# Variants of a helical minibinder against a phage protein

The starting design was an 84-residue minibinder that laid its second and third helices against the strands and loops of its target, a phage protein from bacteria.

Target sequence: MELILKDVTFTGDILNQIRIAVKNERTTVKELIAARVESEVKAYNNKLPEYFNGLIQPTNAEKTLNGFKLKDRKKKIDVEKQVLIAWDAFYKNGYFILIDDQQAEDLEQEVLVSKTTEISFVKLTQLVGG

Starting binder sequence: SGLQNTPKVQALFARADELLGEIKALLEEKEAAAPTRKVKHLWNTYRFLAKVVRDMKKEPQLHSEAQLEAVVAILQEVLAELKQ

Computed backbone of the complex, before any changes:
Amino acid sequence: MELILKDVTFTGDILNQIRIAVKNERTTVKELIAARVESEVKAYNNKLPEYFNGLIQPTNAEKTLNGFKLKDRKKKIDVEKQVLIAWDAFYKNGYFILIDDQQAEDLEQEVLVSKTTEISFVKLTQLVGG
Amino acid sequence: SGLQNTPKVQALFARADELLGEIKALLEEKEAAAPTRKVKHLWNTYRFLAKVVRDMKKEPQLHSEAQLEAVVAILQEVLAELKQ
């Protein structure tokens, strides 16, 4: 099943859309974050563009107006490490998630998804990476 | 890191509380007039930021002054959006 994820500003403007595949209609917030991060990291690692435009700043990267720029552009991002960073950032209020306009409250929260489920990530970038 | 109980931190918390109060009042007014999807989104933003401020007060050792400054700046942006 394919879900559409949106990146949205604090004030509700849509910045970006991402399509991810999910295995089951019954999932968790933790799994949704992991699936998104895995998708964006795999895309980055395939072409190694100048900027990583993912959810959360990876290690050994700097934040720029164009995205995250890794200090060693030729190195791939470690998918498992990036997922752990994203989960930690959720716990630390680095972003919040709306599921059908309801805030996700914790990583273990069960989510029942369908083709019509609306999922938005609202990024508080200045609260991540202290 | 960690929030120290300085006059600057106290002032930032007071400002955040003031902004949260103003935002809440405007959201109530706008929702009464027209409960749009934008108003619903801004309520979610408000509830999240209020929680963040509360968490920073409860566990200041887990947060930084830069994070509190960022929260205040975001609250100012939300308020500006509501006044448009």

Helix 2 supplied most of the interface. Its Arg37 and Asn44 met the target around Asp101, its His41 and Thr45 followed the target loop from Thr9 to Gly12, and its Phe48 rested against target Asn93, Phe96 and Leu124. All structures and binding effects described here were computed, not observed. Each trial made one or more swaps in the incumbent, the best binder up to that point.

## The face of helix 2

Trial 1 made the swap H41L, replacing a histidine that hydrogen-bonded to the backbone of target Thr9, Phe10 and Gly12. The target was predicted to find this variant an essentially unchanged partner, and His41 stayed. Leucine lay against target Phe10 and Thr11, so nonpolar contact may have offset the lost bonds.

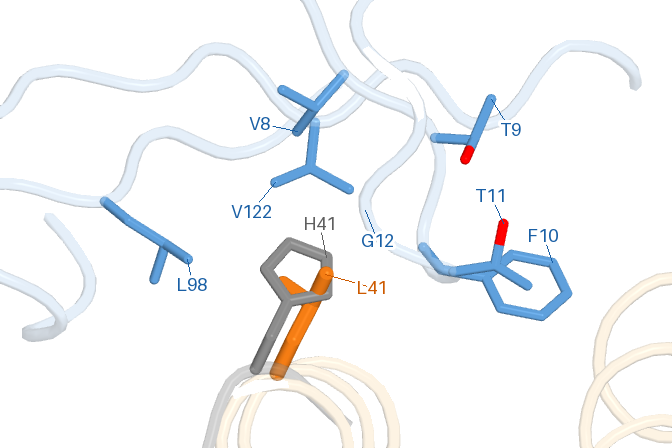
H41L beside target Thr9 to Gly12, with the old side chain in gray, the new one in orange and target residues in blue. In every panel, a dashed line is a polar contact in that particular model; the text follows the consensus of the predictions, so the two can differ.

Trial 2, R37G/F48S, replaced an arginine salt-bridged to target Asp101 and Glu118, along with the ring resting on target Asn93, Phe96 and Leu124. Under these swaps, predicted binding was worse. Gly37 made no steady contact, Ser48 reached target Phe96 and Gln103, and the binder shifted. Losing either the charge or the ring could have been responsible.

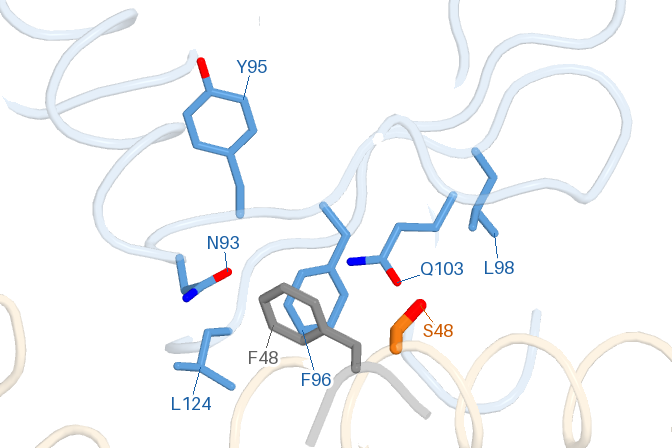
F48S among target Asn93, Phe96, Gln103 and Leu124.

Trial 3, V52T, changed a valine that leaned on target Asn93. The computed effect on affinity was beneficial, and the variant became the incumbent. Threonine kept that contact, while binder Asp55 gained a hydrogen bond to Asn93 and binder Leu62 and His63 reached target Tyr91 and Lys92. A polar group of valine's shape probably suited the neighboring amide.

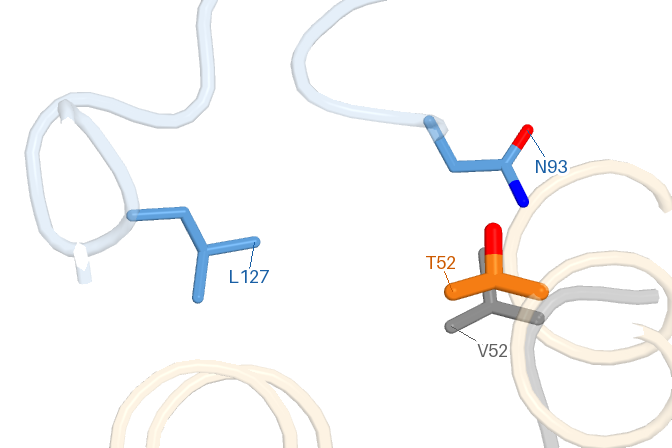
V52T with target Asn93 and Leu127.

Trial 4 tested T45I/L62D. Thr45 touched target Phe10 and hydrogen-bonded to its backbone, while Leu62, in a binder loop, lay against target Tyr91 and Lys92. The model made this a far looser partner. Ile45 contacted target Phe10 and Phe96 without the hydrogen bond, and Asp62 only grazed Lys92. Removing the hydroxyl and charging a nonpolar contact were both plausible costs.

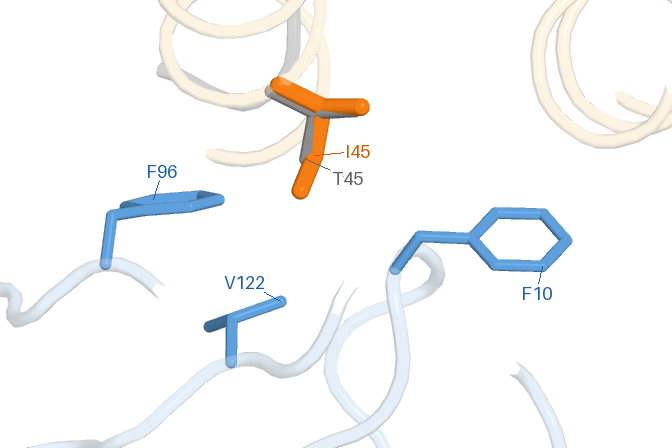
T45I near target Phe10, Phe96 and Val122.

## Helix 3, the preceding loop and their neighbors on helix 2

Trial 5, A70F, enlarged a helix 3 alanine that just brushed target Leu127. With this swap, modelled binding was worse. The ring lay along target Leu124, Thr125 and Gln126, but the binder loop lost its contacts with target Tyr91 and Lys92, suggesting that the added bulk disturbed the fit nearby.

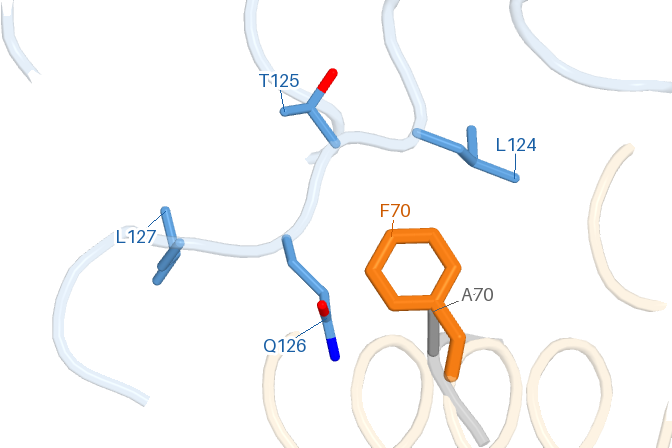
A70F alongside target Leu124 to Leu127.

Trial 6, H63Y/Q67M, replaced a loop histidine touching target Lys92 and a helix 3 glutamine bonded to that lysine's backbone. The expected effect on affinity was beneficial, and both swaps were carried forward. Tyr63 kept the Lys92 contact and hydrogen-bonded to target Asn93, while Met67 settled against target Asn93 and Leu124. Tyrosine's longer polar reach or methionine's nonpolar surface may have helped.

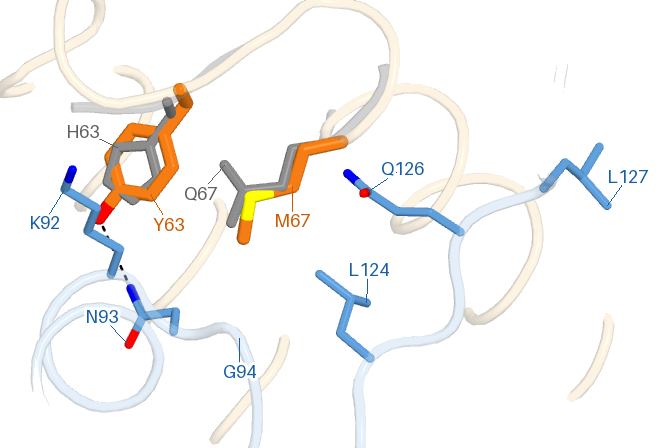
H63Y/Q67M with target Lys92, Asn93 and Leu124.

Trial 7, R37H/F48K, altered the arginine paired with target Asp101 and Glu118 and the ring now nestled among target Phe10, Asn93, Tyr95 and Phe96. The target was predicted to find this a looser partner. His37 scarcely reached Asp101, and Lys48 bonded to Asn93 while lying against target Phe96 and Leu124. The lost salt bridges or the charge in largely nonpolar surroundings could explain the decline.

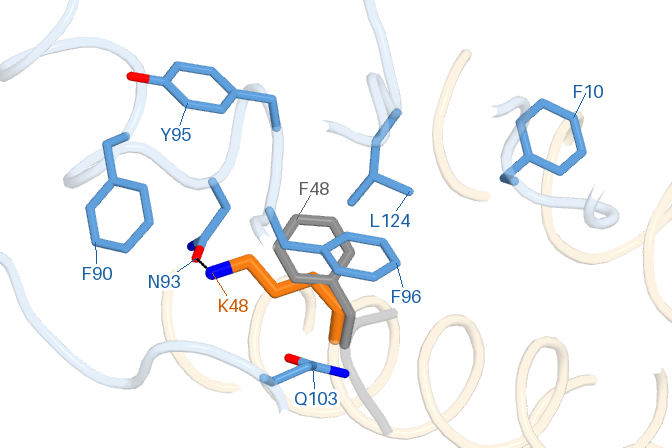
F48K among target Phe10, Asn93, Tyr95, Phe96 and Leu124.

Trial 8, A70Q, changed an alanine that by then had no steady target contact. Computed binding was about the same, and Ala70 stayed. Glutamine only skimmed target Leu124 and Thr125, and its flexibility may have made it easier to accommodate than phenylalanine.

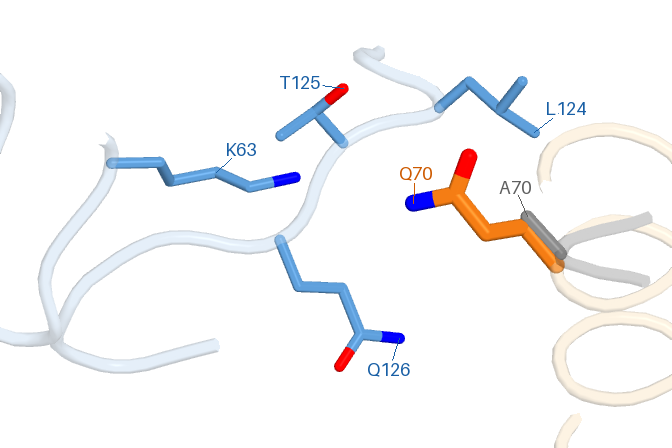
A70Q near target Leu124, Thr125 and Gln126.

Trial 9, K51Q/Y63K, replaced side chains that each hydrogen-bonded to target Asn93, with Tyr63 also touching target Lys92. The predicted effect on affinity was strongly detrimental. Gln51 had no lasting contact, and Lys63 bonded to the backbone of Lys92 instead. Giving up the bonds to Asn93 was the likely cause, though neither swap was tested alone.

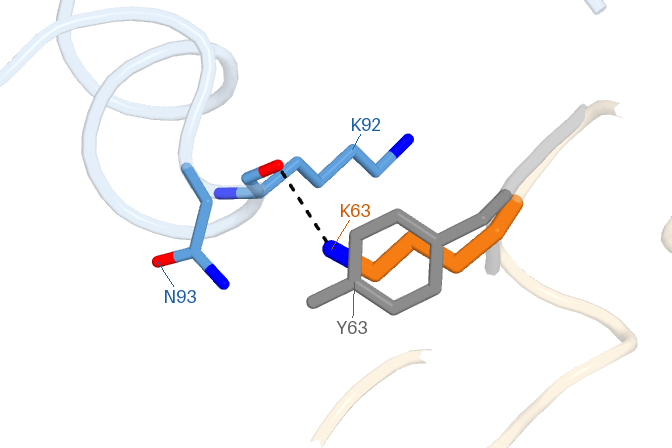
Y63K beside target Lys92 and Asn93.

## The middle of helix 2 and its flanks

Trial 10, N44K, changed an asparagine that touched target Leu98 and made hydrogen bonds with target Asp101 and Gln103. In the model, the target found this a far looser partner. Lys44 formed a salt bridge with Asp101, but binder Arg37 lost its bridges to Asp101 and Glu118. The longer, charged side chain apparently competed with an existing pairing.

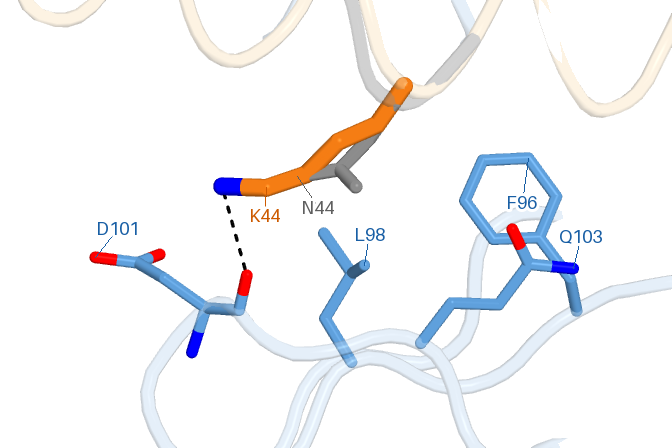
N44K with target Leu98, Asp101 and Gln103.

Trial 11 combined T45V/V78Y. Thr45 bonded to the backbone of target Phe10, and Val78 on helix 3 hardly reached target Thr11. Under this pair, predicted binding was worse. Val45 still touched Phe10 but could not bond to it, and Tyr78 found no steady partner. Since valine matches threonine's shape, the missing hydroxyl was a likely factor, although the tyrosine may have contributed.

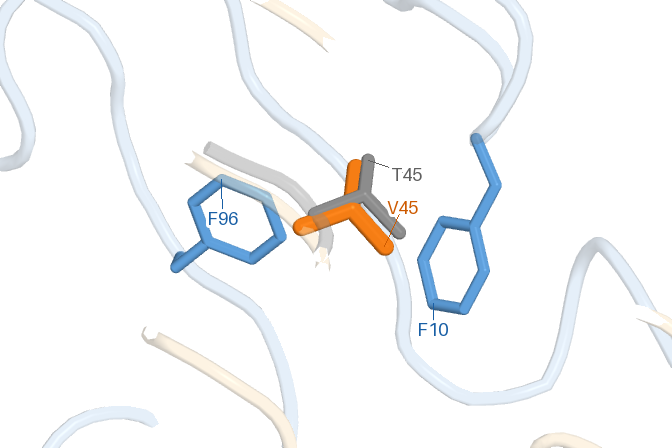
T45V beside target Phe10 and Phe96.

Trial 12, R47M/D55N, replaced an arginine that grazed target Gln103 and an aspartate bonded to target Asn93. The computed effect on affinity was detrimental. Both new residues kept those contacts, but binder Lys51 lost its bond to Asn93. The charge of Asp55 may have helped position that lysine.

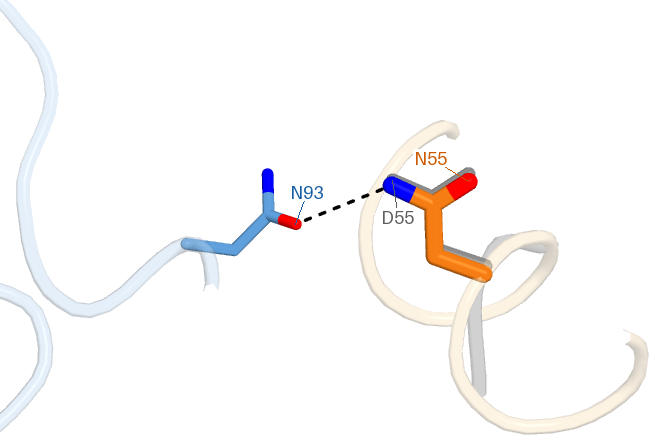
D55N next to target Asn93.

Trial 13, F48I, changed only the ring seated among target Phe10, Asn93, Tyr95 and Phe96. The result was a looser partner by prediction. Isoleucine kept Phe96 but otherwise met target Leu98 and Gln103, and binder Arg37 lost its bridge to target Asp101. A branched aliphatic group probably could not fill the site as a flat ring did.

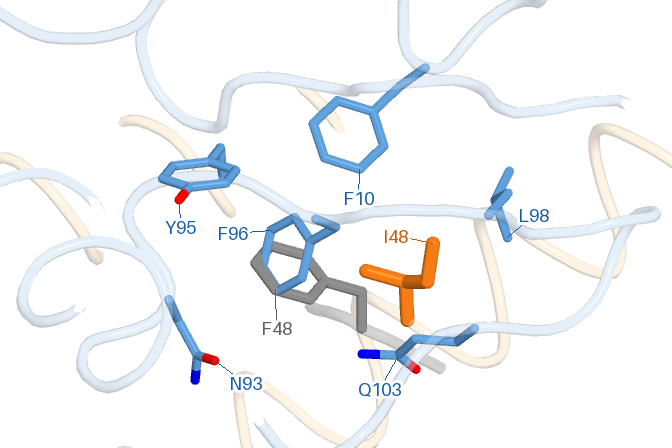
F48I among target Phe10, Tyr95, Phe96, Leu98 and Gln103.

Trial 14, L42S/N44V, replaced a leucine resting on target Thr11 and the asparagine that met target Leu98, Asp101 and Gln103. With these swaps, modelled binding was far worse. Ser42 scarcely reached Thr11, and Val44 retained only Leu98. The lost hydrogen bonds at position 44 probably mattered, though the smaller residue at 42 may have shared the blame.

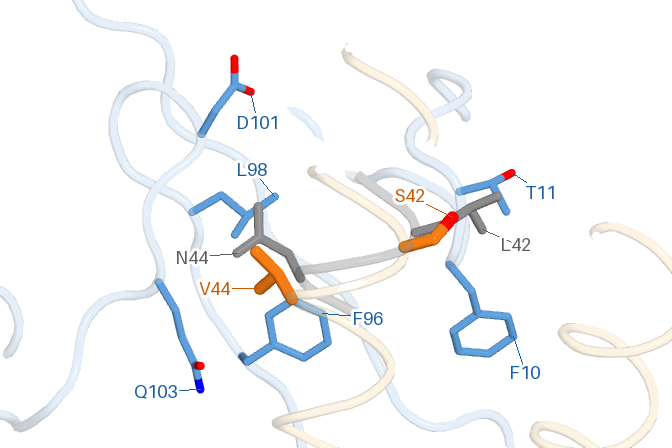
L42S/N44V with target Thr11, Leu98, Asp101 and Gln103.

## From helix 3 to the target's Phe10 loop

Trial 15, M67T, shortened the methionine lying against target Asn93 and Leu124. No appreciable effect on affinity was expected, and Met67 stayed. Threonine made only glancing contact with Leu124, which suggested that methionine's packing added little and that Tyr63 had mattered more in trial 6.

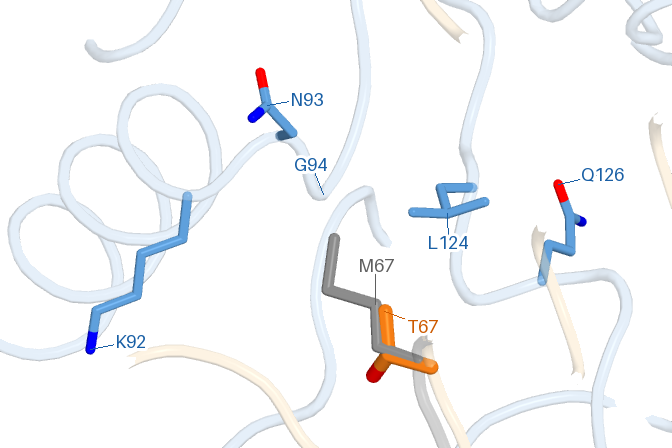
M67T near target Asn93 and Leu124.

Trial 16, E81V, changed a helix 3 glutamate touching target Thr11. The target was predicted to find much the same partner, and Glu81 stayed. Valine touched Thr11 too, so this contact seemed not to need a charge.

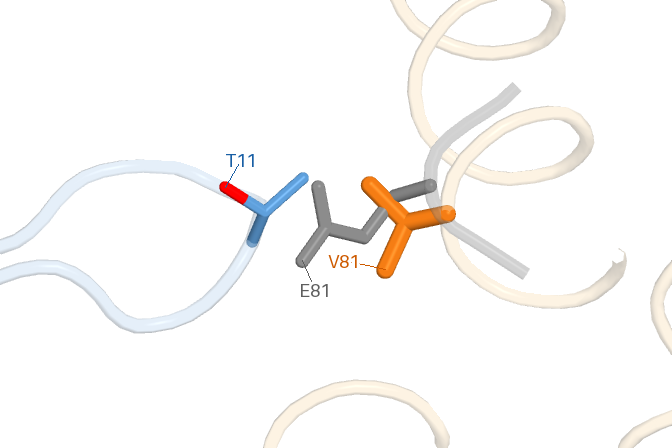
E81V beside target Thr11.

Trial 17, T45S/R47N, replaced the threonine bonded to the backbone of target Phe10 and the arginine grazing target Gln103. Under these swaps, predicted binding was better, and the variant became the incumbent. Ser45 preserved the bond and the contact with Phe10, while Asn47 remained marginal. Binder Arg37 added packing against target Asp101, but binder Lys38 let go of target Thr11 and binder His41 lost its bond to Phe10. These contacts did not clearly explain the gain or assign it to either swap.

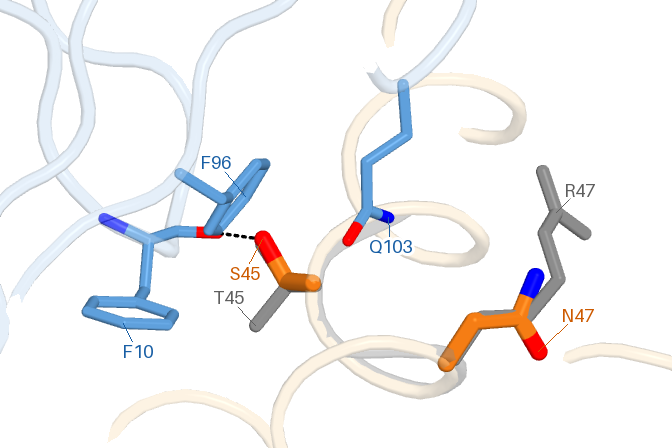
T45S/R47N with target Phe10, Phe96 and Gln103.

## The interface as a whole

The best design of the series came from trial 17. It carried T45S/R47N/V52T/H63Y/Q67M, had a confidently modelled interface and was predicted to bind far better than the start.

Final binder sequence: SGLQNTPKVQALFARADELLGEIKALLEEKEAAAPTRKVKHLWNSYNFLAKTVRDMKKEPQLYSEAMLEAVVAILQEVLAELKQ

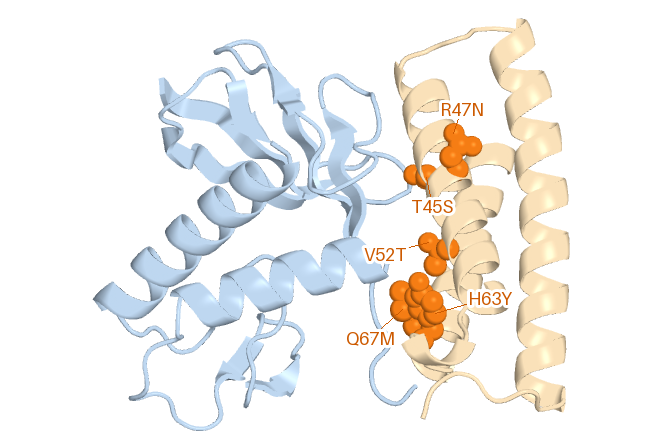
The final complex, with the target in pale blue, the binder in pale orange and side chains that differ from the start as orange spheres.

The predictions favored an interface carried by helix 2. Binder position 48 did best with an aromatic ring among target Phe10, Tyr95 and Phe96, and position 45 with a small hydroxyl-bearing residue bonded to the Phe10 backbone. Near target Asp101 and Glu118, the preferred arrangement was arginine at 37 with neutral asparagine at 44. Around target Asn93, it was a polar group of binder residues: Lys51, Thr52, Asp55 and the loop's Tyr63. The evidence for positions 44, 48 and 52 included single swaps, whereas the rest came from pairs.

Binder positions 41, 67 and 81 tolerated the single swaps tried, and 70 accepted glutamine. The predictions argued against a bulky ring at 70, lysine at 44, a nonpolar residue at 45, loss of the ring at 48, and swaps that gave up hydrogen bonds to target Asn93.